The surface this nanobody covers is a mostly helical patch, rich in charged side chains, on a sulfatase from Methanosarcinaceae.

Target sequence: MKVLECSTIDIAPTISRLLKIPMVPPSGRPIPEVENYASERICKRAVIIVVDSLGYSLYRYLSPVMKNLHEFAEKGLLFKCRSPANITSPAIASIFTGYLPEEHHIYSTADIYIETAKNSDNPKLRSIMEWAYRAGMNVAAVIETEGAESFRGRIKDFYGVPNSEDILDYDSRITEYALQSLREKPDILAVHLRTLDRYSHRAETWKEMKKAAKDIDENLEAIFRNAEKGTIFFICGDHAVHGGKKWLKNATHEEIKNHEDNYVALIVGCC

Starting nanobody: QVQLQESGGGLVQPGGSLRLSCAASGTISNILRLGWYRQAPGKERELVASISKGGVTFYAESVEGRFTISRDNVKNTLYLQMNSLKPEDTAMYYCRDRNRNSWGQGTQVTVSS

The predicted pose of the binder on its target:
Amino acid sequence: MKVLECSTIDIAPTISRLLKIPMVPPSGRPIPEVENYASERICKRAVIIVVDSLGYSLYRYLSPVMKNLHEFAEKGLLFKCRSPANITSPAIASIFTGYLPEEHHIYSTADIYIETAKNSDNPKLRSIMEWAYRAGMNVAAVIETEGAESFRGRIKDFYGVPNSEDILDYDSRITEYALQSLREKPDILAVHLRTLDRYSHRAETWKEMKKAAKDIDENLEAIFRNAEKGTIFFICGDHAVHGGKKWLKNATHEEIKNHEDNYVALIVGCC
Amino acid sequence: QVQLQESGGGLVQPGGSLRLSCAASGTISNILRLGWYRQAPGKERELVASISKGGVTFYAESVEGRFTISRDNVKNTLYLQMNSLKPEDTAMYYCRDRNRNSWGQGTQVTVSS
């Protein structure tokens, strides 16, 4: 079967096209396969879920224990998606703006504040969330506290969750805020889940990585179950997992190369 | 609104065991994550263990290997099995539904010879 491919910079312009958000076209391009998928359905709302460190090859190995996400992907689309950055801040900025790191210049959380203070009207710094908000749409974001504060003055509904020694509790709190936000029927909801990334830094065994994957899958199921009909999901890794290939048991040469080239999973589905 | 009631505390010698229970007044099957916390005299409340709806557990380093958290969604009860108890485990123990901002009344565990 032919592998579907895209770039993470294609996500924001795809959502803009689907929801008719008047975004200035960025460097990314709408994904034709997603447009075709959506053309057969009523898609009025979007949920973007960043699963931190969800590499494409890693997802393929984890999918047997991520039963809810796997089923969702089987009914929808799965992409091998190139990420232009190997760390969280620039990778997420590219997902939400549709620009490359050399274009938006966000390489750390500090750069978000610096570049915003210089020129808050620079369209290369404006996420799809802000474009939608400026167009009068309801938007909500649920992420880590420092990242959430970067939305101050740019969107109305943003919720910061403090870091926690118990990363499973952290993602549970993110999920609870996401469920609360869904009750208000936002046009776009953005969510950032981090258990997989944090376990990849601490885990000594594949069993521990499977534990992280199961936890993410439980949180995803809760969000899927509580979203309204006509919601299109974009579930995407921001960068490939750190820690080399120890998490890719029995991987082929091509699978290892996909990991080293920073390919992430993108799963698209409508509920 | 779910009410939480801790029980099972008591006085025990070092090396002993206790099983704490947290009975909920309502359904816990949809609660994403439940946890046990403890507060020793003069210290801040700390997380001991937590468990997700589907059984994914977390343990503080100080108790890993000695304590086991479990939940029974039919009986609406959260448990903490505490083995190989040490004097430093002496504290008031609380169960918590973080997602509903609910606290129990606590149950005292005292480990001394």
């Amino acid at each position: 079967m032919k592998v579907l491919e895209c770039s993470t910079i294609d996500i924001a312009p795809t959502i803009s096209r689907l929801l008719k958000i008047p975004m200035v076209p960025p460097s990314g391009r709408p994904i034709p396969e997603v447009e075709n998928y959506a053309s057969e359905r009523i898609c009025k709302r979007a949920v973007i879920i960043v699963v931190d460190s969800l590499g494409y090859s890693l997802y393929r190995y984890l999918s047997p224990v991520m039963k809810n996400l796997h089923e969702f992907a089987e009914k929808g689309l799965l992409f091998k998606c190139r990420s232009p950055a190997n760390i969280t801040s620039p990778a997420i900025a590219s997902i939400f703006t549709g620009y490359l790191p050399e274009e938006h210049h966000i390489y750390s959380t500090a750069d978000i504040y610096i570049e915003t203070a210089k020129n808050s009207d620079n369209p290369k710094l404006r996420s799809i969330m802000e474009w939608a908000y400026r167009a009068g749409m309801n938007v909500a974001a649920v992420i880590e506290t420092e990242g959430a504060e970067s939305f101050r003055g740019r969107i109305k509904d943003f919720y910061g969750v403090p870091n926690s020694e118990d990363i499973l509790d952290y993602d549970s709190r993110i999920t609870e805020y996401a469920l609360q936000s869904l009750r208000e029927k936002p046009d776009i909801l953005a969510v950032h889940l981090r258990t997989l990334d944090r376990y990849s830094h601490r885990a000594e065994t594949w069993k521990e990585m499977k534990k992280a994957a199961k936890d993410i899958d439980e949180n995803l199921e809760a969000i899927f179950r509580n979203a309204e009909k006509g919601t299109i999901f974009f579930i995407c890794g921001d960068h490939a997992v750190h820690g080399g290939k120890k998490w890719l048991k029995n991987a082929t040469h091509e699978e290892i190369k996909n990991h080293e080239d920073n390919y992430v999973a993108l799963i698209v589905g409508c509920c | 609104q779910v009410q939480l009631q801790e029980s099972g505390g008591g006085l025990v010698q070092p090396g002993g065991s206790l099983r704490l229970s947290c009975a909920a007044s309502g359904t816990i099957s949809n609660i994403l994550r439940l946890g046990w916390y403890r507060q020793a005299p003069g210290k801040e409340r700390e997380l001991v263990a937590s468990i997700s709806k589907g059984g994914v557990t977390f343990y503080a380093e100080s108790v890993e290997g000695r304590f086991t958290i479990s939940r029974d969604n039919v009986k609406n009860t959260l448990y903490l099995q505490m083995n190989s108890l040490k004097p430093e485990d002496t504290a008031m123990y609380y169960c918590r539904d973080r997602n509903r901002n609910s606290w129990g009344q606590g149950t005292q565990v005292t480990v001394s010879s």

Structures and outcomes here all come from computation, with no assay behind them. Numbering is sequential along each chain, not an antibody scheme. Every substitution is in the binder, and each variant is made from and compared with the template, the best design so far.

Are F58E in CDR2 and R98K in CDR3 together likely to make the binder stickier toward the target?

Result: Yes, likely stickier, and this becomes the template. F58 rested against target D166, while E58 touches target L168 and puts a like charge near D166. R98 paired with target D169 but lay near the positive R173; K98 leaves R173, still touches D169 and forms a salt bridge with D166. Binder R96 now pairs with D169, and binder Y37 replaces S50 in hydrogen bonding to D166. Better charge matching may help, but neither substitution can be credited alone.

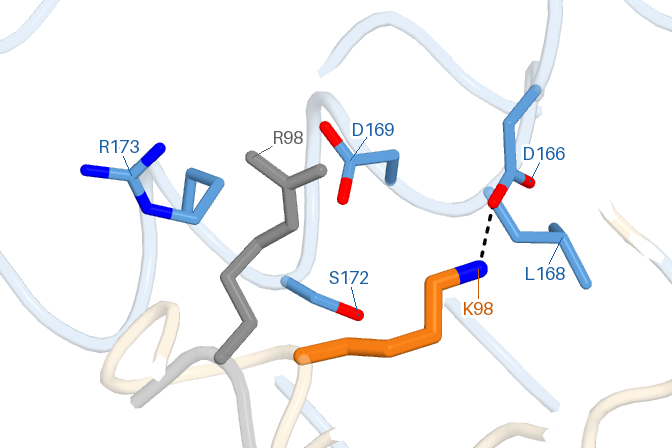
R98K near target D166, D169 and R173, with the old side chain gray, the new one orange and target residues blue. Only one of the repeated predictions is pictured each time, with dashes for its possible hydrogen bonds; a bond that most other predictions lack is treated as absent in the text.

True or false: T57Y in CDR2 strengthens predicted binding.

Result: False; predicted binding gets much weaker. T57 hydrogen bonds to target K211 through its backbone, and the variant cannot be placed reliably. Tyrosine could make the same backbone bond, so the contacts leave this unexplained.

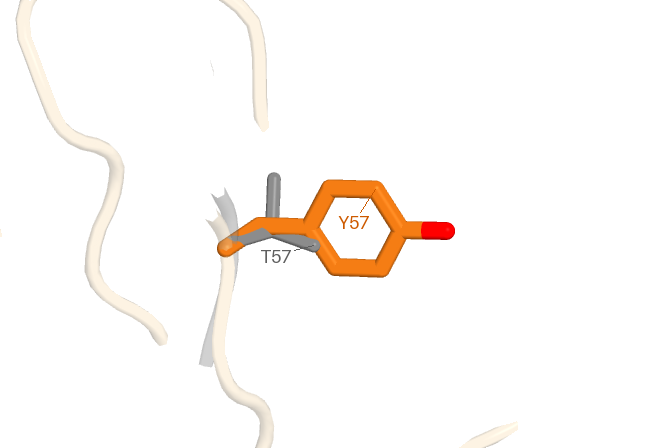
T57Y, with no target residue close enough to draw.

True or false: relative to the template, N30D in CDR1 would favor modelled binding.

Result: False; it would disfavor binding in the model. N30 has no lasting target contact, and with aspartate the pose is uncertain. No particular interaction accounts for the drop.

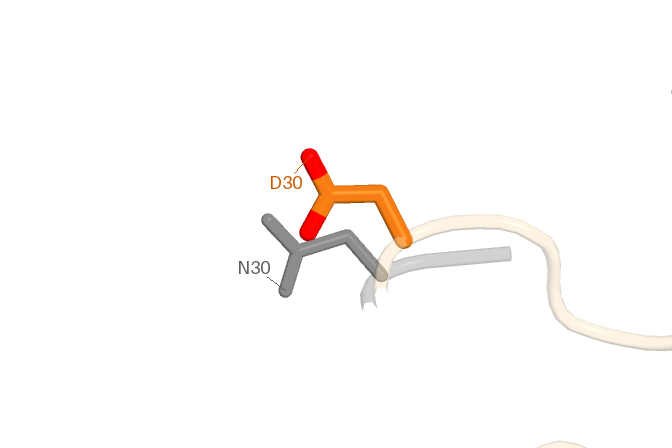
N30D, with no target residue in range.

Is S52N in CDR2 likely to make the binder stickier?

Result: No, likely far less sticky. The hydroxyl of S52 hydrogen bonds to target E218, whereas the variant finds no dependable pose. The longer amide may not fit where the small serine does.

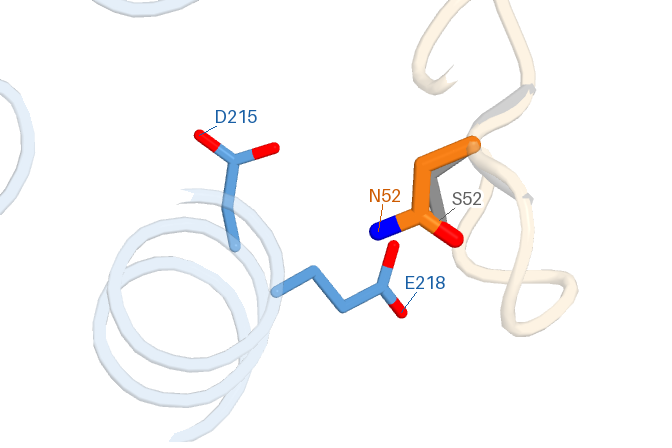
S52N overlaid on the template's pose, near target D215 and E218.

True or false: L32F in CDR1 strengthens predicted binding.

Result: False; predicted binding gets much weaker. L32 nestles against target T175 and A222, and with phenylalanine the placement becomes unreliable. A rigid ring is perhaps too bulky for this spot.

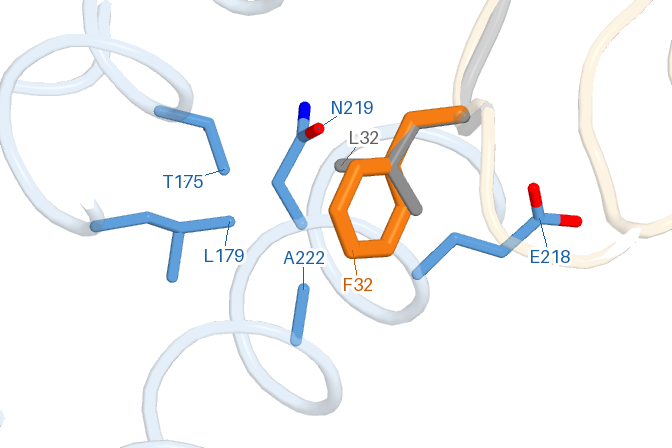
L32F overlaid on the template's pose, near target T175, L179 and A222.

True or false: relative to the template, K98N would favor modelled binding.

Result: True, by a large predicted margin, and N98 is carried forward. The lysine's salt bridge with target D166 goes, while asparagine keeps touching target D169 and adds a hydrogen bond to it. A compact donor seems to suit these aspartates better than a long, flexible cation.

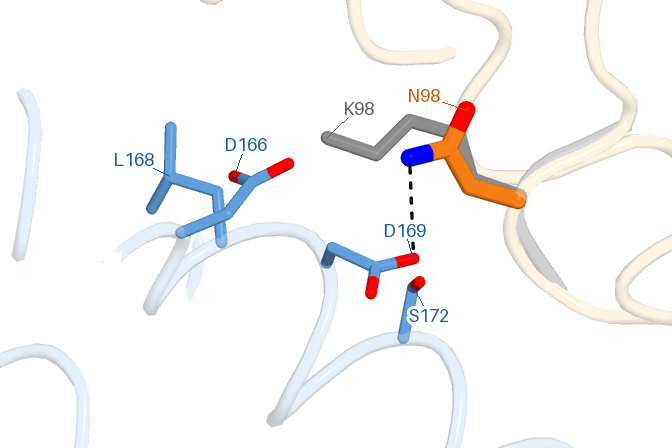
K98N beside target D166, D169 and S172.

Are G55A in CDR2 and N99D in CDR3 likely to make the binder stickier?

Result: No, likely far less sticky. G55 only grazes target E218, while N99 hydrogen bonds to the backbone of target S172 and lies against E176. The variant has no trustworthy pose. An acid beside E176 could be repelled, or the loop may need glycine's flexibility; the pair cannot separate these ideas.

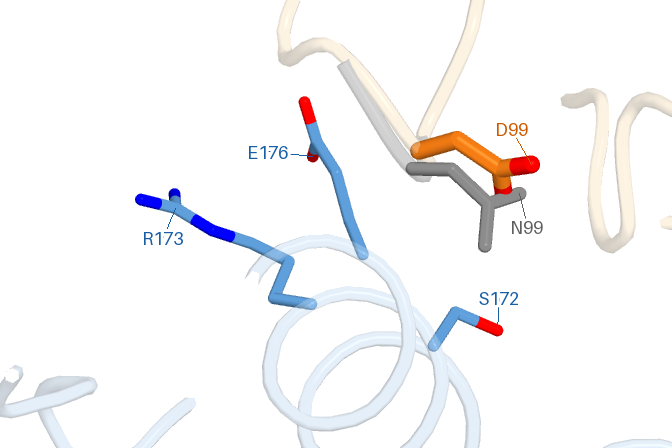
N99D near target S172, R173 and E176.

True or false: G54R with V56I, both in CDR2, strengthens predicted binding.

Result: False; predicted binding gets much weaker. R54 gains a salt bridge with target D217 and keeps the glycine's backbone bond to E218, but loses the one to K214. I56 touches target K211, K214 and D215 just as valine did. Binder E58 also pairs with K211, while N98 loosens against D169. Added bulk may shift the loop, costing more than the new salt bridges return.

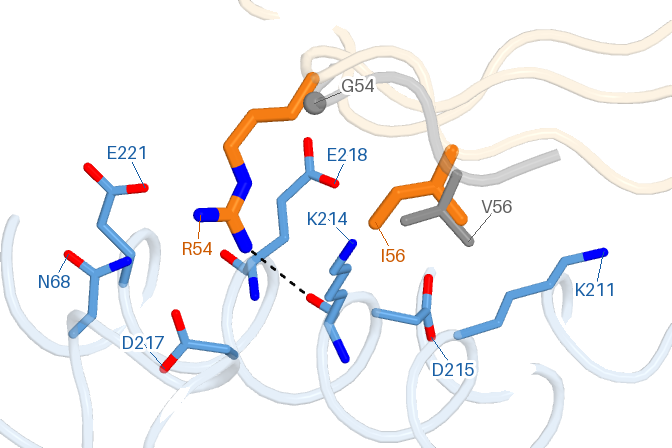
G54R and V56I near target K211, K214, D215, D217 and E218.

True or false: relative to the template, R33T in CDR1 would favor modelled binding.

Result: False; it would strongly disfavor binding in the model. R33 lies along target L168 and forms a salt bridge with D215. Short, neutral threonine cannot supply that bridge, which plausibly explains why the pose becomes uncertain.

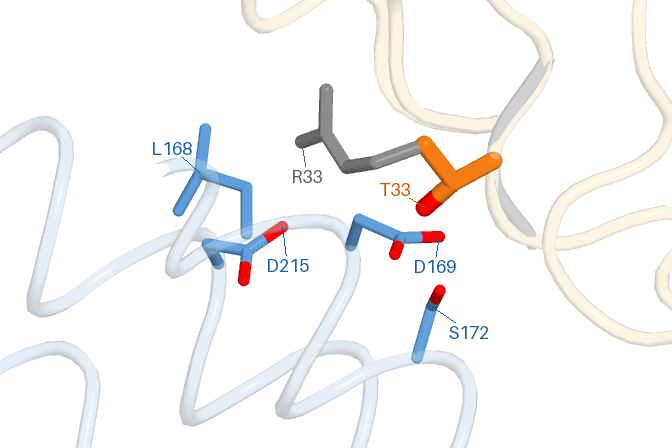
R33T overlaid on the template's pose, near target L168 and D215.

Are T57S and N98A likely to make the binder stickier?

Result: No, likely far less sticky. T57 only brushes target K211 in this template, whereas N98 hydrogen bonds to target D169. The variant cannot be positioned with confidence. Removing the amide is a plausible cause, though serine may contribute.

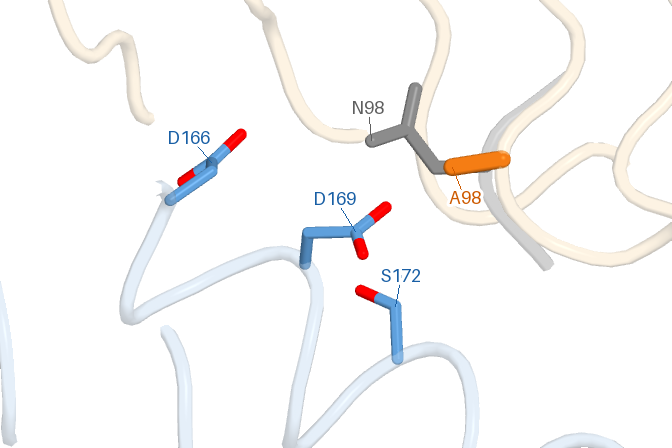
N98A near target D166, D169 and S172.

True or false: N30D, on the template carrying N98, strengthens predicted binding.

Result: False; predicted binding is essentially unchanged. Neither asparagine nor aspartate holds a steady target contact here, so the earlier penalty seems to depend on context.

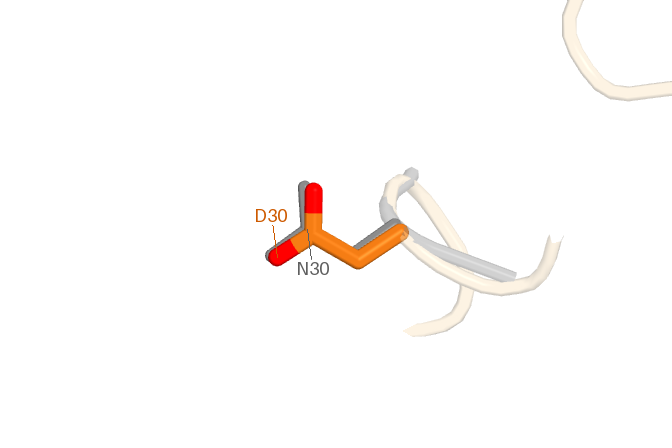
N30D, with no target residue near enough to show.

True or false: relative to the template, G54A with G55S would favor modelled binding.

Result: False; it would disfavor binding in the model. A54 touches target E218 and keeps the backbone bond to it but, like R54, loses the one to K214. S55 gives up the glycine's faint contact with E218. New bonds from binder K53 to E218 and from E58 to K211 bring no net gain. This turn may prefer glycine, although neither position is tested alone.

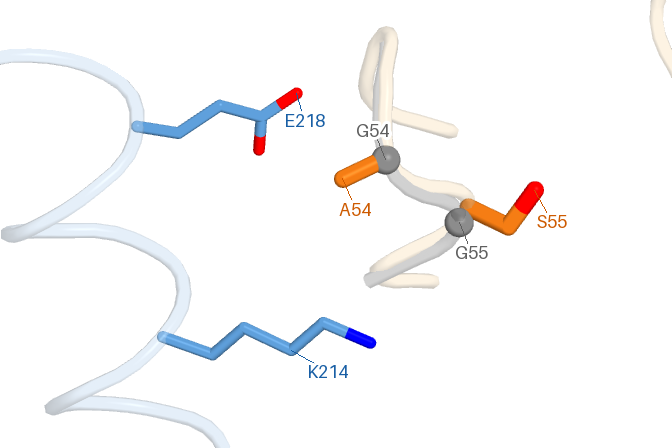
G54A and G55S beside target K214 and E218.

Is T57Y, on the template carrying N98, likely to make the binder stickier?

Result: No, likely unchanged. Y57 makes a backbone hydrogen bond to target K211, which threonine only brushed, while binder N98 loosens against D169. The ring adds no contact of its own, and its tolerance here suggests that the earlier loss depended on the template.

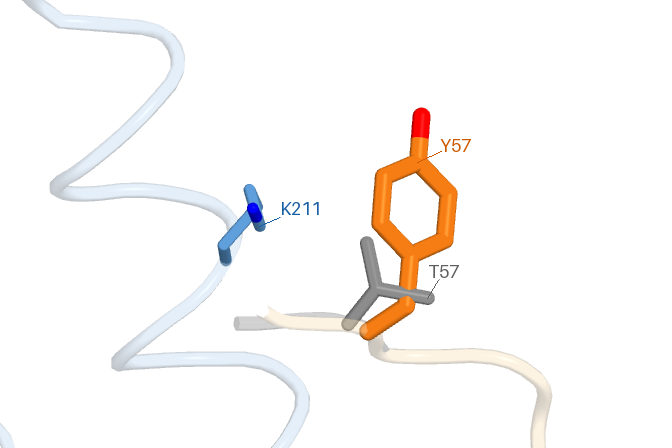
T57Y beside target K211.

True or false: N99S strengthens predicted binding.

Result: True, predicted binding improves, and S99 joins the template. Serine still touches target S172 but gives up the bond to its backbone and the contact with E176. Binder L32 also leaves A222, and N98 sits less snugly on D169. These losses do not explain the gain; perhaps a smaller residue lets CDR3 settle more easily.

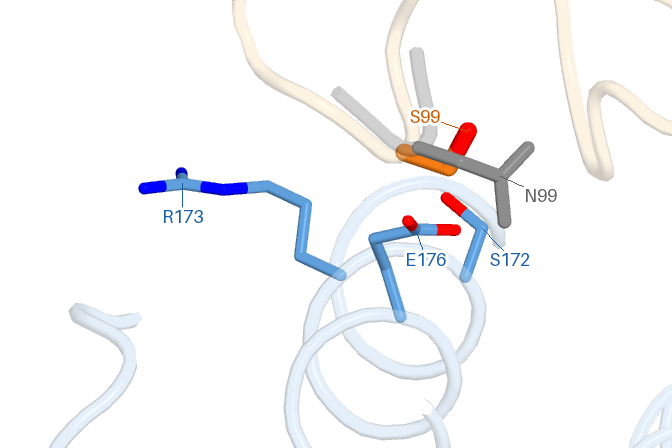
N99S near target S172, R173 and E176.

True or false: relative to the template, R100Y in CDR3 would favor modelled binding.

Result: False; it would strongly disfavor binding in the model. Tyrosine still lies against target E176, but a hydrogen bond replaces the arginine's salt bridge. Binder N98 regains its close fit on D169, while S99 leaves S172. The positive charge appears to matter more than contact alone.

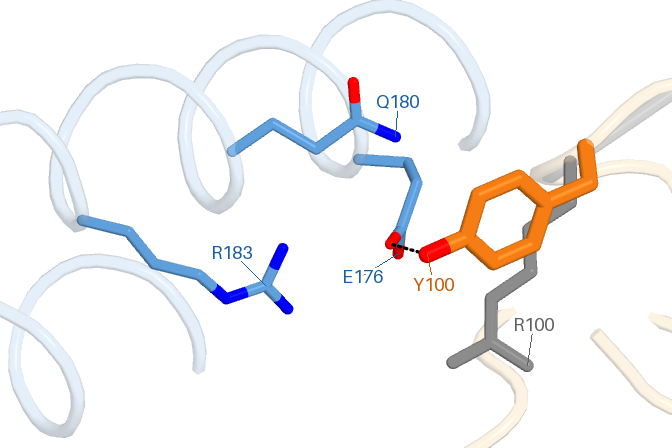
R100Y near target E176, Q180 and R183.

Is N98Y likely to make the binder stickier?

Result: No, likely less sticky. N98 hydrogen bonds to target D166 and D169. Tyrosine keeps only the bond to D166, though it presses against both aspartates and S172. Binder S99 loses S172 and R100 loosens against E176, suggesting that the ring displaces its neighbours.

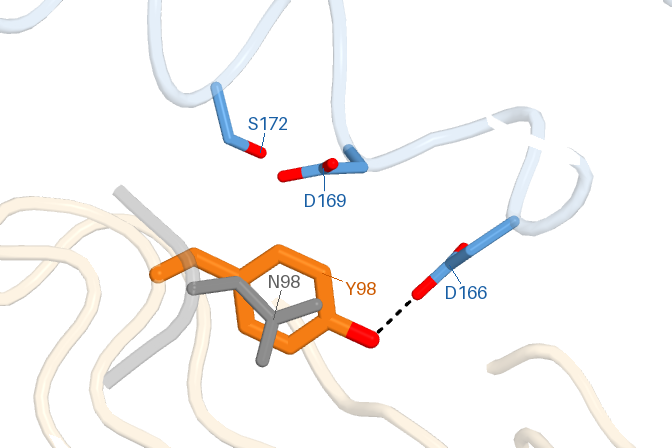
N98Y against target D166, D169 and S172.

True or false: N30D combined with N98Y strengthens predicted binding.

Result: False; predicted binding gets much weaker. Y98 makes the same contacts as before, and position 30 still has no steady partner, but binder R100 now also loses its salt bridge with target E176. Since the drop exceeds that of N98Y alone, D30 may add an indirect cost here.

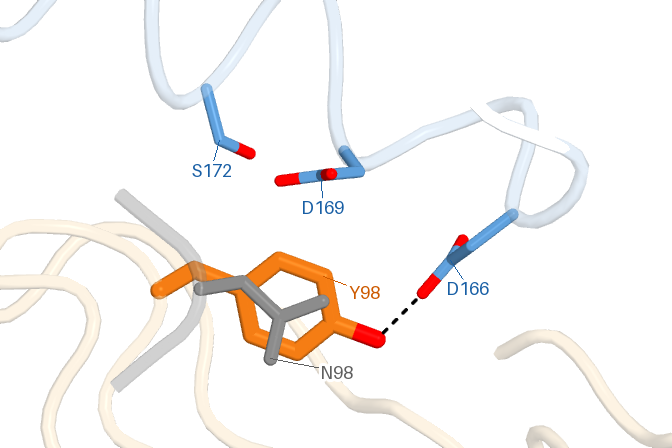
N98Y with target D166, D169 and S172.

The best design overall carries F58E, R98N and N99S. It is predicted to bind far better than the starting nanobody, with a confidently modelled interface.

Final sequence: QVQLQESGGGLVQPGGSLRLSCAASGTISNILRLGWYRQAPGKERELVASISKGGVTEYAESVEGRFTISRDNVKNTLYLQMNSLKPEDTAMYYCRDNSRNSWGQGTQVTVSS

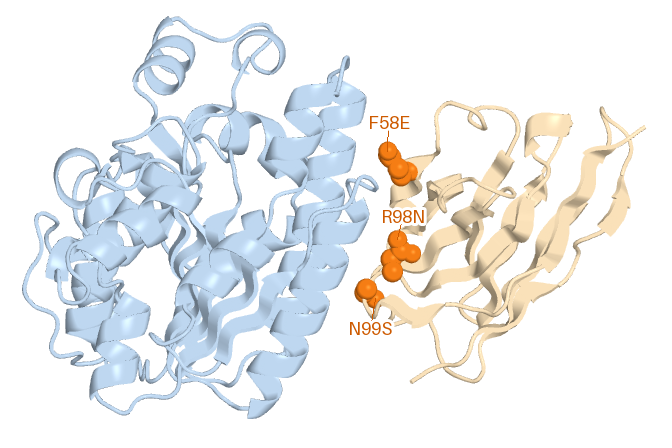
The final complex, with the target pale blue, the binder pale orange and side chains that differ from the start as orange spheres.

The predictions favor a binder that meets this target's acidic residues with well-placed positive charges and compact hydrogen bond donors. Binder R33 and R100 supply arginines for target D215 and E176, N98 offers an amide to D166 and D169, and S52 offers a hydroxyl to E218. Leucine is preferred to phenylalanine at binder position 32, against target T175, and a small serine suits position 99, against S172.

Other modelled contacts are not tested singly: binder R96 pairs with target D169, Y37 bonds to D166, V56 rests on K211, K214 and D215, and E58 ends up engaging Y199 and R202.

The predictions argue against removing the arginines at 33 and 100, enlarging 32 or 52, or putting a long cation or an aromatic ring at 98. Glycines 54 and 55 look safest left alone, on evidence from paired substitutions only, and the changes at 30 and 57 offer no gain.